# Nanobody substitutions against a Sulfurospirillum coiled-coil protein

The target was a coiled coil domain-containing protein from Sulfurospirillum, or possibly one domain of it.

Target sequence: MSDKELYIQKIQSEINEWKAQIELFRAKASSATADAKISINNNIKAFEEKVEEGKAKLEELSKSTESTFDSMKKTFETKWEIIKTAIKDTTKKLNA

The binder was a 112-residue nanobody (VHH), numbered sequentially along its chain rather than by an antibody scheme.

Starting sequence: EVQLVESGGGLVQAGGSLRLSCVASGIINGLQFAAWYRQPPGNERDWVATITLITPKYADSVKGRFTVSRDNAKNTLYLQMNSLEPEDTATYYCWDLLADIWGQGTLVTVSS

Predicted structure:
């Protein structure tokens, strides 16, 4: 498996984990107070948008040539890690 | 309209300190998930620090010297930069994850 293929698989797996975490957020919002529900739902909407953007970027990466892949990966990766951290922190906040 | 405006950059001697600000306008609860980046002259934009809901994270090159914080009442993100070194010279940008927008940047020059 090429380094590109391994990276694409990793990102796809992370997207699937995020979808599961977002469904957990949705379940917790249904049992929250009105104010907490609004805040959680706003974050869910934003995270769903970032998941869709990530899927689109992943498709671009999968179609890239070897010569452009490293540059595209570098640009993608810096924002991707921030999204990943935001979702993890939200999960920890909701479980605390 | 939605925008981020960085400020606080300038010329400072090595070992000195600066505090950068990034003000979000047109976004309710802007900068909730946000980051600082910097672009040294002639180089690519590099990640510096991230703030989310729990623990901020920092690039290894700035750990222990830089602190990111947020004032939700003012929709403002801060970067406190201490023990500045010439290699910290760069244009500093803030980025809002949810709106996916950048500021125009603020220049920091650290002289030896």
């Amino acid at each position: 498996m090429s380094d590109k293929e391994l990276y694409i698989q990793k990102i796809q797996s992370e997207i699937n984990e995020w979808k599961a975490q977002i469904e957990l957020f949705r379940a917790k919002a249904s049992s929250a107070t009105a104010d907490a529900k609004i805040s959680i739902n706003n974050n869910i909407k934003a995270f769903e948008e970032k998941v869709e953007e990530g899927k689109a970027k992943l498709e671009e990466l999968s179609k890239s040539t070897e010569s452009t892949f490293d540059s595209m990966k570098k640009t993608f990766e810096t924002k991707w890690e921030i999204i990943k951290t935001a979702i993890k922190d939200t999960t920890k906040k909701l479980n605390a | 309209e939605v925008q981020l405006v960085e400020s606080g950059g300038g010329l400072v001697q090595a070992g000195g300190s600066l505090r950068l600000s990034c003000v979000a306008s047109g976004i309710i609860n802007g900068l909730q998930f946000a980051a600082w980046y910097r672009q040294p002259p002639g180089n690519e934009r590099d990640w510096v620090a991230t703030i989310t809901l729990i623990t901020p994270k920092y690039a290894d090159s700035v750990k222990g010297r830089f602190t990111v914080s947020r004032d939700n009442a003012k929709n403002t993100l801060y970067l406190q930069m201490n023990s500045l070194e010439p290699e910290d010279t760069a244009t500093y940008y803030c980025w809002d994850l949810l709106a996916d927008i950048w500021g125009q940047g603020t220049l920091v020059t650290v002289s030896s």

The site lay on two helical stretches of the target, Ser39 to Glu53 and Thr78 to Lys93. All structures and effects on binding described here were computational predictions, and none was measured. Each mutant was compared with the parent sequence, meaning the best design up to that point. The starting nanobody could not be placed reliably on the target.

## p.Leu97Lys

The CDR3 substitution p.Leu97Lys was predicted to weaken binding. Neither the mutant nor the parent settled into a dependable pose, so there were no contacts to explain the difference. Leucine stayed.

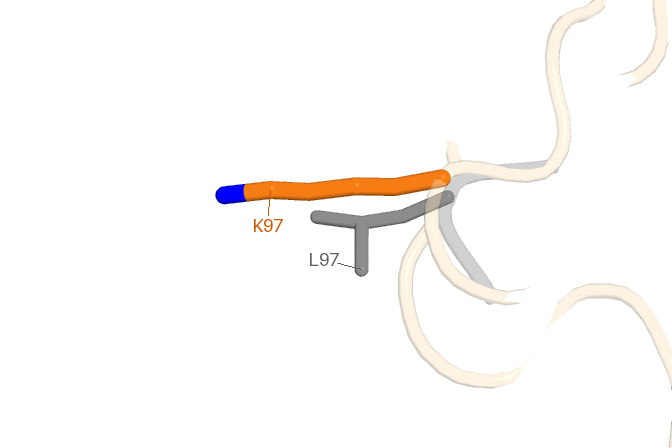
The p.Leu97Lys site, with the old binder overlaid on the new pose, the old side chain gray and the new one orange; target residues, blue in close-ups, are too distant to appear. Each close-up shows one of several predicted models, with close polar atoms joined by dashes; the text counts only contacts that most of the models share.

## p.Thr50Phe

With p.Thr50Phe in CDR2, predicted affinity was higher. The previously unplaced nanobody now took up a defined position, with the new ring against the target's Glu81, Ile82 and Thr85. Phenylalanine offers a much broader nonpolar surface than threonine, and it probably provided an anchor by covering the isoleucine and the carbon atoms of its polar neighbors. This mutant became the parent sequence.

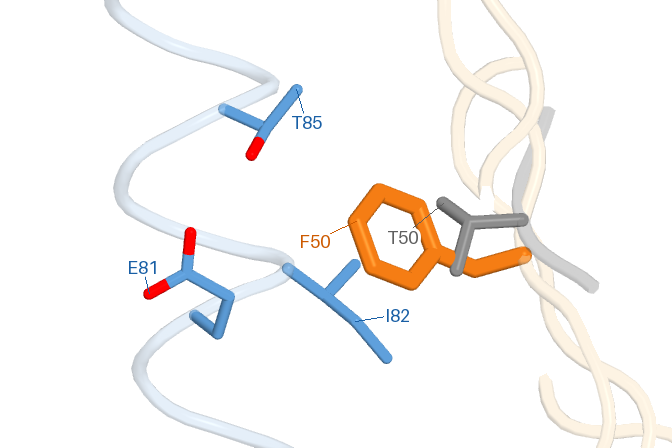
The p.Thr50Phe substitution beside target Glu81, Ile82 and Thr85.

## p.Leu53Phe

Predicted binding was essentially unchanged by p.Leu53Phe in CDR2. Leucine and phenylalanine both rested against target Asp89 and Lys93. Elsewhere, binder Asn29 gained a hydrogen bond to target Ser39, while binder Ile54 lost its backbone hydrogen bond to Asp89. These changes may have cancelled out, and the parent was retained.

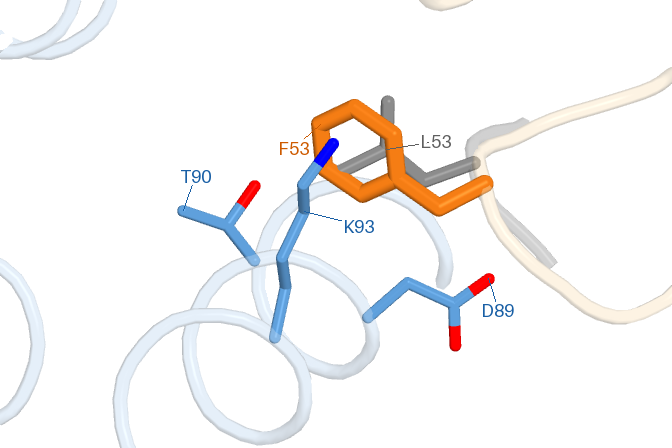
The p.Leu53Phe substitution with target Asp89, Thr90 and Lys93.

## p.Ile54Ala

The neighboring p.Ile54Ala came out about level with the parent in the prediction. Isoleucine had lain against target Asp89 and Lys92 and made a backbone hydrogen bond to Asp89, whereas alanine only grazed the aspartate. Binder Tyr37 and Trp102 picked up contacts with target Thr78 and Lys79, respectively. Either these compensated or isoleucine had contributed little. Alanine was not adopted.

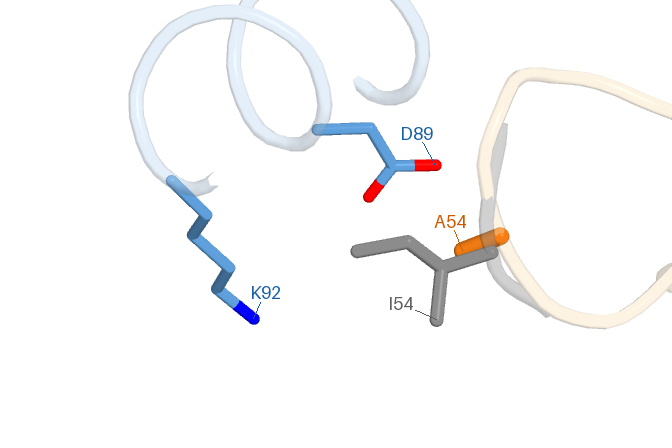
The p.Ile54Ala substitution with target Asp89 and Lys92.

## p.Pro56Lys

The CDR2 mutant p.Pro56Lys was predicted to bind more tightly. Neither proline nor lysine made lasting contact with the target, so the effect appeared indirect. The adjacent binder Thr55 gained contact with target Thr85 and a hydrogen bond to Asp89, while the backbone bond from binder Ile54 to Asp89 disappeared. Proline restricts the backbone, and removing it may have let the loop settle differently. Lys56 was carried forward alongside Phe50.

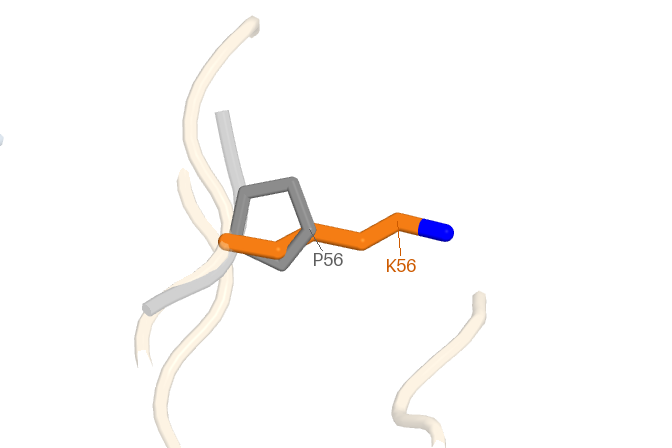
The p.Pro56Lys site, with no target residue near enough to be drawn.

## p.Asn29Arg

In CDR1, p.Asn29Arg ranked lower in predicted binding. Asparagine had made only glancing contact with target Ser39, and arginine kept no persistent contact at all. So faint an interaction explained little, though asparagine's length and amide group may have suited this polar edge. The substitution was dropped.

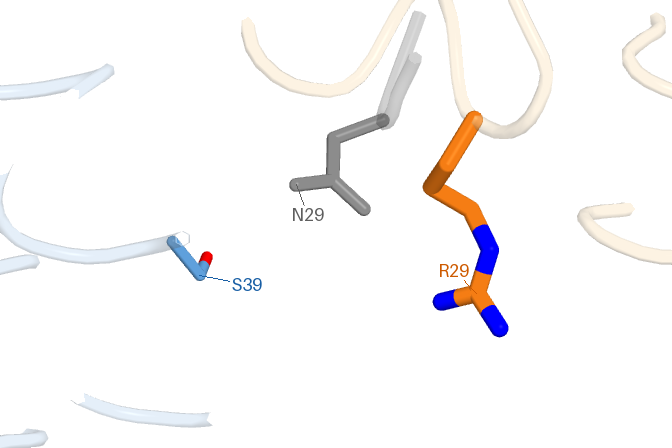
The p.Asn29Arg substitution near target Ser39.

## p.Thr55His

Predicted affinity was lower for p.Thr55His in CDR2. Like threonine, histidine touched target Thr85 and formed a hydrogen bond to Asp89, so the local contacts did not account for the result. A salt bridge between binder Asp100 and target Lys79 was lost, perhaps because the bulkier ring shifted the nanobody. Thr55 remained.

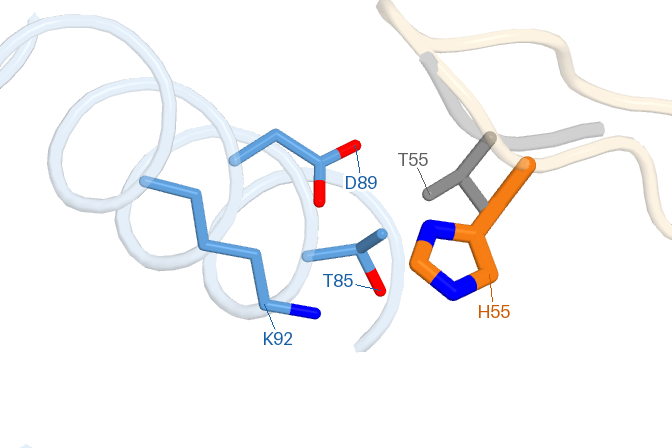
The p.Thr55His substitution with target Thr85, Asp89 and Lys92.

## p.Phe33Leu

The CDR1 substitution p.Phe33Leu was predicted to weaken binding severely. Phenylalanine had spanned the two helical stretches, touching target Phe47 on one and Ala86 on the other. With leucine, the nanobody no longer had a reliable placement. Hydrophobic character alone was apparently insufficient, and the ring's reach and flat shape probably mattered. Phe33 was kept.

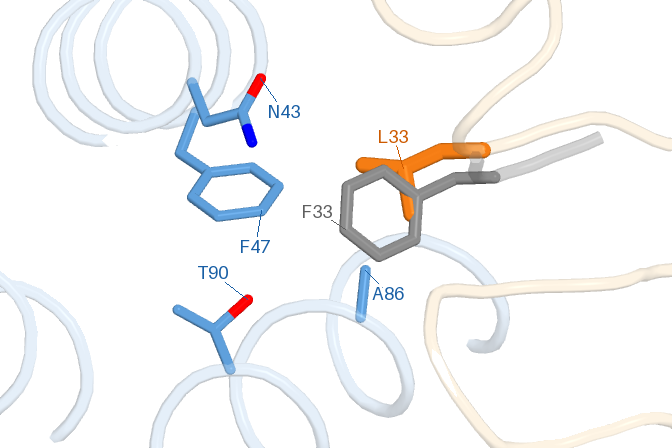
The p.Phe33Leu substitution among target Asn43, Phe47, Ala86 and Thr90.

## p.Asn29Ser

The p.Asn29Ser mutant came out behind in the prediction. Serine, like arginine, failed to preserve asparagine's light touch on target Ser39. With both a shorter and a longer polar side chain disfavored, a particular fit for asparagine seemed plausible, although the contact evidence was thin. The parent stood.

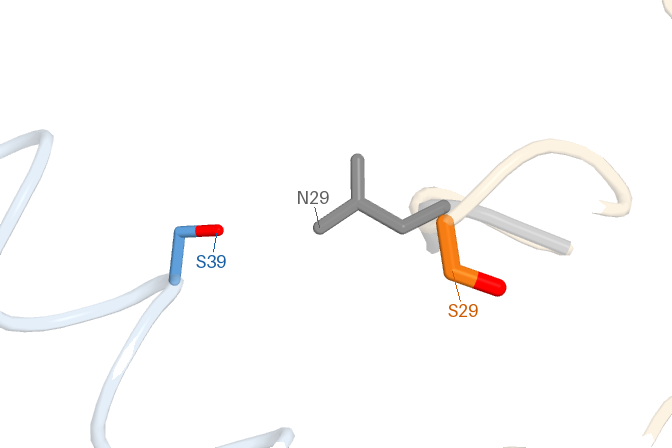
The p.Asn29Ser substitution near target Ser39.

## p.Leu53Phe on the p.Thr50Phe/p.Pro56Lys parent

Tried on this parent, p.Leu53Phe was predicted to strengthen binding. Leucine now reached only target Lys93, while phenylalanine covered both Lys93 and Asp89. The gain came despite binder Thr52 losing contact with target Thr85 and binder Asp100 losing its salt bridge to target Lys79.

The only sequence difference from the earlier, neutral attempt was p.Pro56Lys, which may have repositioned the loop so that a larger side chain became useful. Phe53 joined the parent sequence.

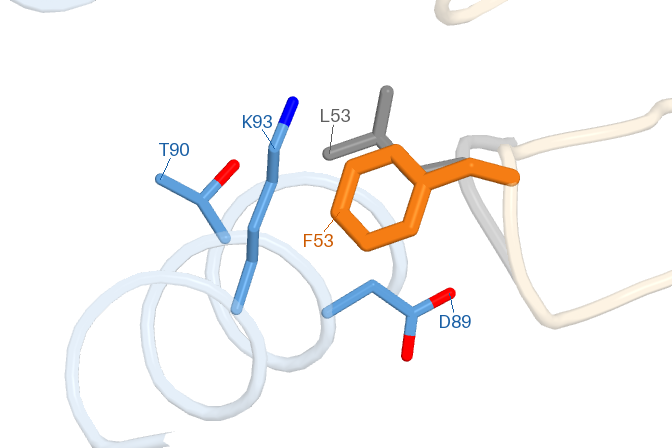
The p.Leu53Phe substitution in the Lys56 background, with target Asp89, Thr90 and Lys93.

## p.Asp100Pro

With p.Asp100Pro in CDR3, predicted affinity was far lower. Aspartate had formed a salt bridge with target Lys50, despite lying near the like-charged Glu53. Proline still touched Lys50 but could not pair with its charge, and binder Leu97 lost contact with target Phe47 and Ile82. Both the missing charge and a distorted loop could have contributed, and this mutant could not separate them. Asp100 stayed.

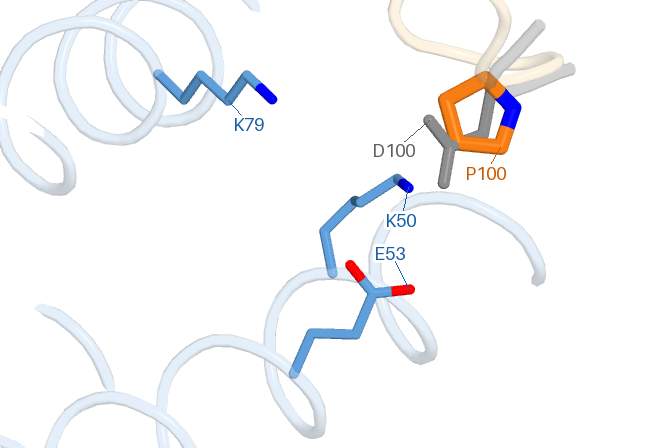
The p.Asp100Pro substitution with target Lys50, Glu53 and Lys79.

## p.Leu98Phe

The CDR3 mutant p.Leu98Phe was predicted to bind more weakly. Phenylalanine kept leucine's contacts with target Asn43 and Ala46 and also reached Phe47. Binder Thr52 regained target Thr85, binder Leu97 made a backbone hydrogen bond to target Lys50, and binder Asp100 formed a salt bridge with target Lys79.

However, Leu97 lost its hold on target Phe47 and Ile82, and Asp100 no longer lay snugly against Lys50. The ring probably displaced its neighbor from hydrophobic contacts worth more than the additions. Leu98 was retained.

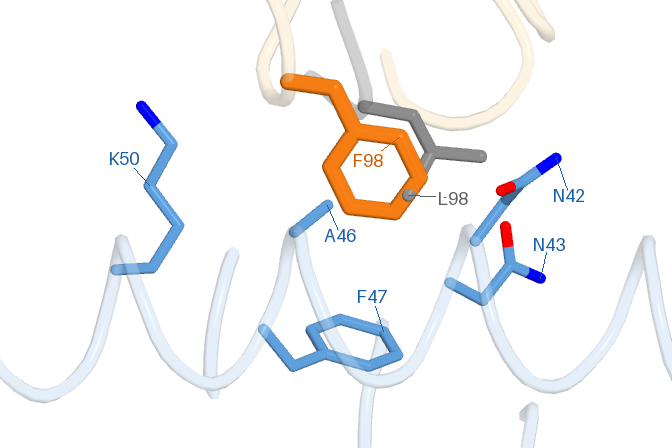
The p.Leu98Phe substitution with target Asn42, Asn43, Ala46, Phe47 and Lys50.

## p.Thr52Arg

In CDR2, p.Thr52Arg came out far behind in the prediction. Threonine had made a hydrogen bond to target Asp89, whereas the arginine mutant could not be positioned with any certainty. Arginine can pair with aspartate, but this spot close against the helix probably had no room for so long a side chain. It was discarded.

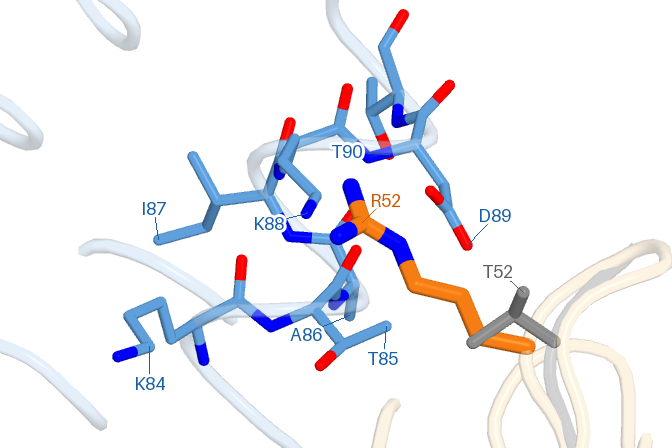
The p.Thr52Arg mutant overlaid on the parent's pose, with target residues Lys84 through Thr90.

## p.Leu97Asn

The p.Leu97Asn substitution was predicted to weaken binding greatly. In this parent, leucine nestled among target Phe47, Ile82 and Ile83, and with asparagine the pose became unreliable. The two side chains are similar in size, which suggested that the cost lay in placing a polar amide on a hydrophobic patch. Leucine remained.

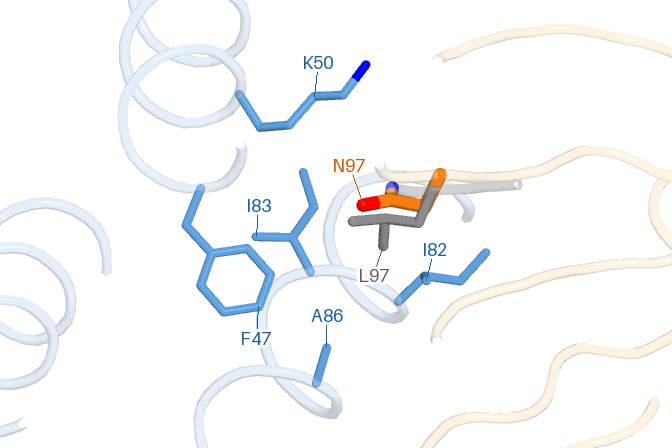
The p.Leu97Asn substitution with target Phe47, Lys50, Ile82, Ile83 and Ala86.

## p.Phe33Val

Predicted affinity was much lower with p.Phe33Val. Valine still touched target Ala86 but no longer reached Phe47. Binder Leu97 also lost target Phe47, and binder Leu98 lost target Asn43. New contacts from binder Thr52 to target Thr85 and Ala86, and a backbone hydrogen bond from binder Thr55 to target Asp89, did not compensate. Together with the leucine mutant, this suggested that the Phe33 ring held the hydrophobic center together, and it was kept.

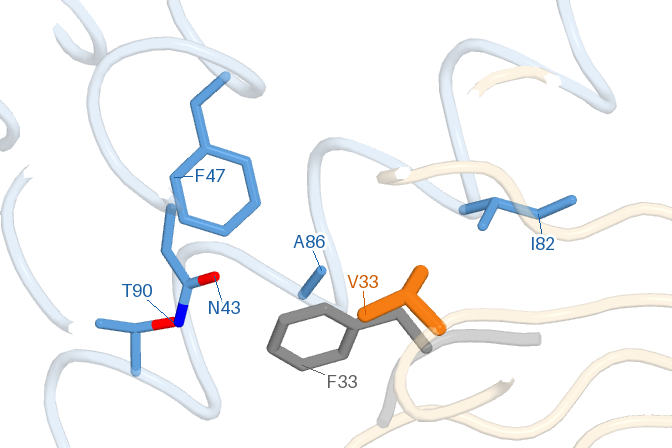
The p.Phe33Val substitution with target Asn43, Phe47, Ile82, Ala86 and Thr90.

## p.Leu97Tyr

The p.Leu97Tyr mutant ranked far lower in predicted binding. Leucine's fit against target Phe47, Ile82 and Ile83 gave way to an uncertain placement of the whole nanobody. Tyrosine's bulk, its hydroxyl group or both may have been incompatible with the patch. The parent was unchanged.

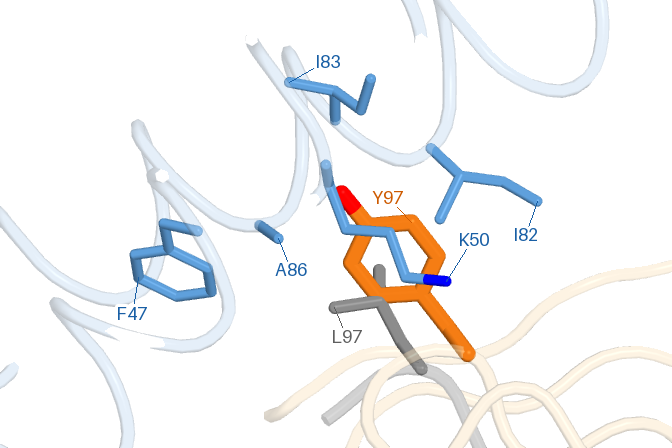
The p.Leu97Tyr substitution with target Phe47, Lys50, Ile82, Ile83 and Ala86.

## p.Leu97Phe

With p.Leu97Phe, the nanobody was predicted to bind much more weakly. The ring kept target Phe47 and Ile83 and reached Lys50 and Ala86, but gave up Ile82. Binder Trp95 and Asp100 lost close contact with target Lys79 and Lys50, respectively. Since a fully nonpolar ring also fared poorly, the position appeared to need leucine's shape as well as its hydrophobicity. Leu97 stayed.

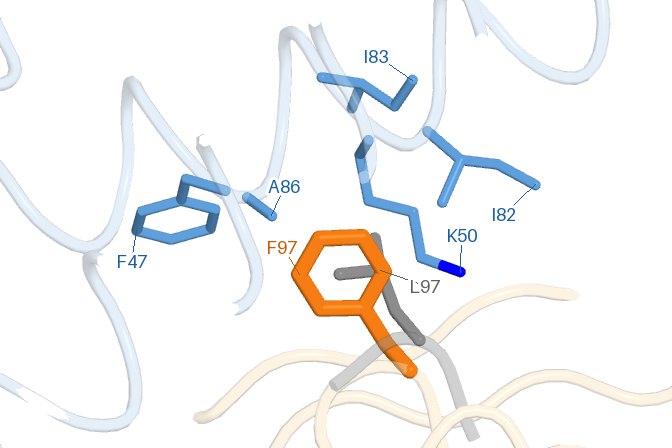
The p.Leu97Phe substitution with target Phe47, Lys50, Ile82, Ile83 and Ala86.

## p.Ile54Tyr

In CDR2, p.Ile54Tyr came out ahead in the prediction. Tyrosine kept isoleucine's contacts with target Asp89 and Lys92, extended to Lys93 and restored the backbone hydrogen bond to Asp89. Binder Thr52 also closed onto target Thr85 and Ala86, and binder Phe53 onto target Thr90. A broad ring can lie along the carbon chains of lysines while leaving their charges exposed to water, which may have helped seat the whole loop. This mutant became the parent sequence.

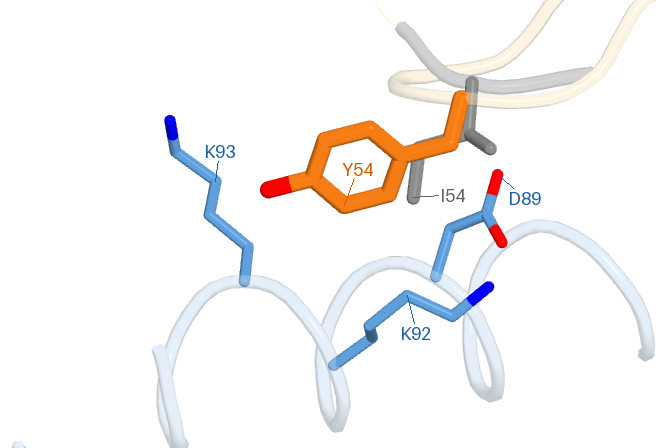
The p.Ile54Tyr substitution with target Asp89, Lys92 and Lys93.

## p.Tyr54His

The p.Tyr54His substitution was predicted to weaken binding. Histidine merely brushed target Asp89, giving up the backbone hydrogen bond and both Lys92 and Lys93. Its smaller, more polar ring was probably a poorer cover for the lysine chains. Tyr54 was retained.

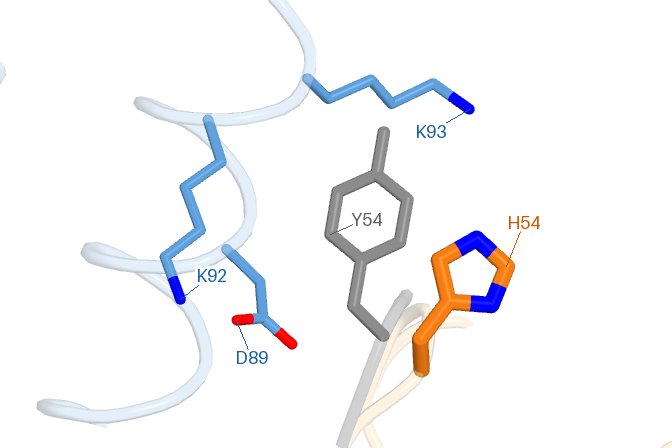
The p.Tyr54His substitution with target Asp89, Lys92 and Lys93.

## The resulting nanobody

The best design was p.Thr50Phe/p.Leu53Phe/p.Ile54Tyr/p.Pro56Lys, with every retained substitution in CDR2. It ranked far higher than the starting sequence in predicted binding, and its interface was modelled with confidence.

Final sequence: EVQLVESGGGLVQAGGSLRLSCVASGIINGLQFAAWYRQPPGNERDWVAFITFYTKKYADSVKGRFTVSRDNAKNTLYLQMNSLEPEDTATYYCWDLLADIWGQGTLVTVSS

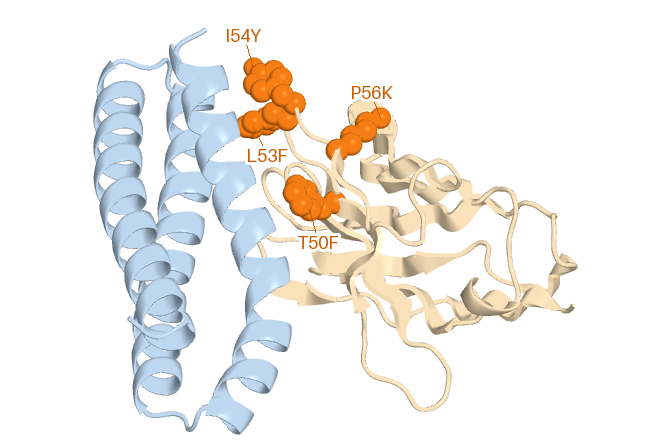
The final complex, with the target pale blue, the binder pale orange and the side chains that differ from the start as orange spheres.

## What the predictions favored for this target

The predictions favored a closely fitted cover for the hydrophobic center formed by target Phe47, Ile82, Ile83 and Ala86. That meant phenylalanine at binder position 33, bridging the helices, and leucine at 97. Leucine at 98 lay beside them, against target Asn43 and Ala46.

Along the target helix from Glu81 to Lys93, large aromatic side chains were preferred at binder positions 50, 53 and 54, although Phe53 helped only once p.Pro56Lys was present. Compact threonines at 52 and 55 supplied hydrogen bonds to target Asp89, as did the backbone of Tyr54 and Thr55.

At the edges, the favored residues were binder Asp100, paired with target Lys50, and binder Asn29, which in the final model formed hydrogen bonds to target Ser39 and Asn43. Binder Ile28, Gln32, Trp47, Trp95 and Trp102 also met the target, but their importance went untested.

The changes to avoid, according to the predictions, were smaller aliphatic residues at binder position 33, polar or aromatic residues at 97, added bulk at 52, 55 or 98, and proline at 100. Arginine or serine at 29 and histidine at 54 were also disfavored. Extra contacts did not improve predicted binding when they came at the expense of the hydrophobic center.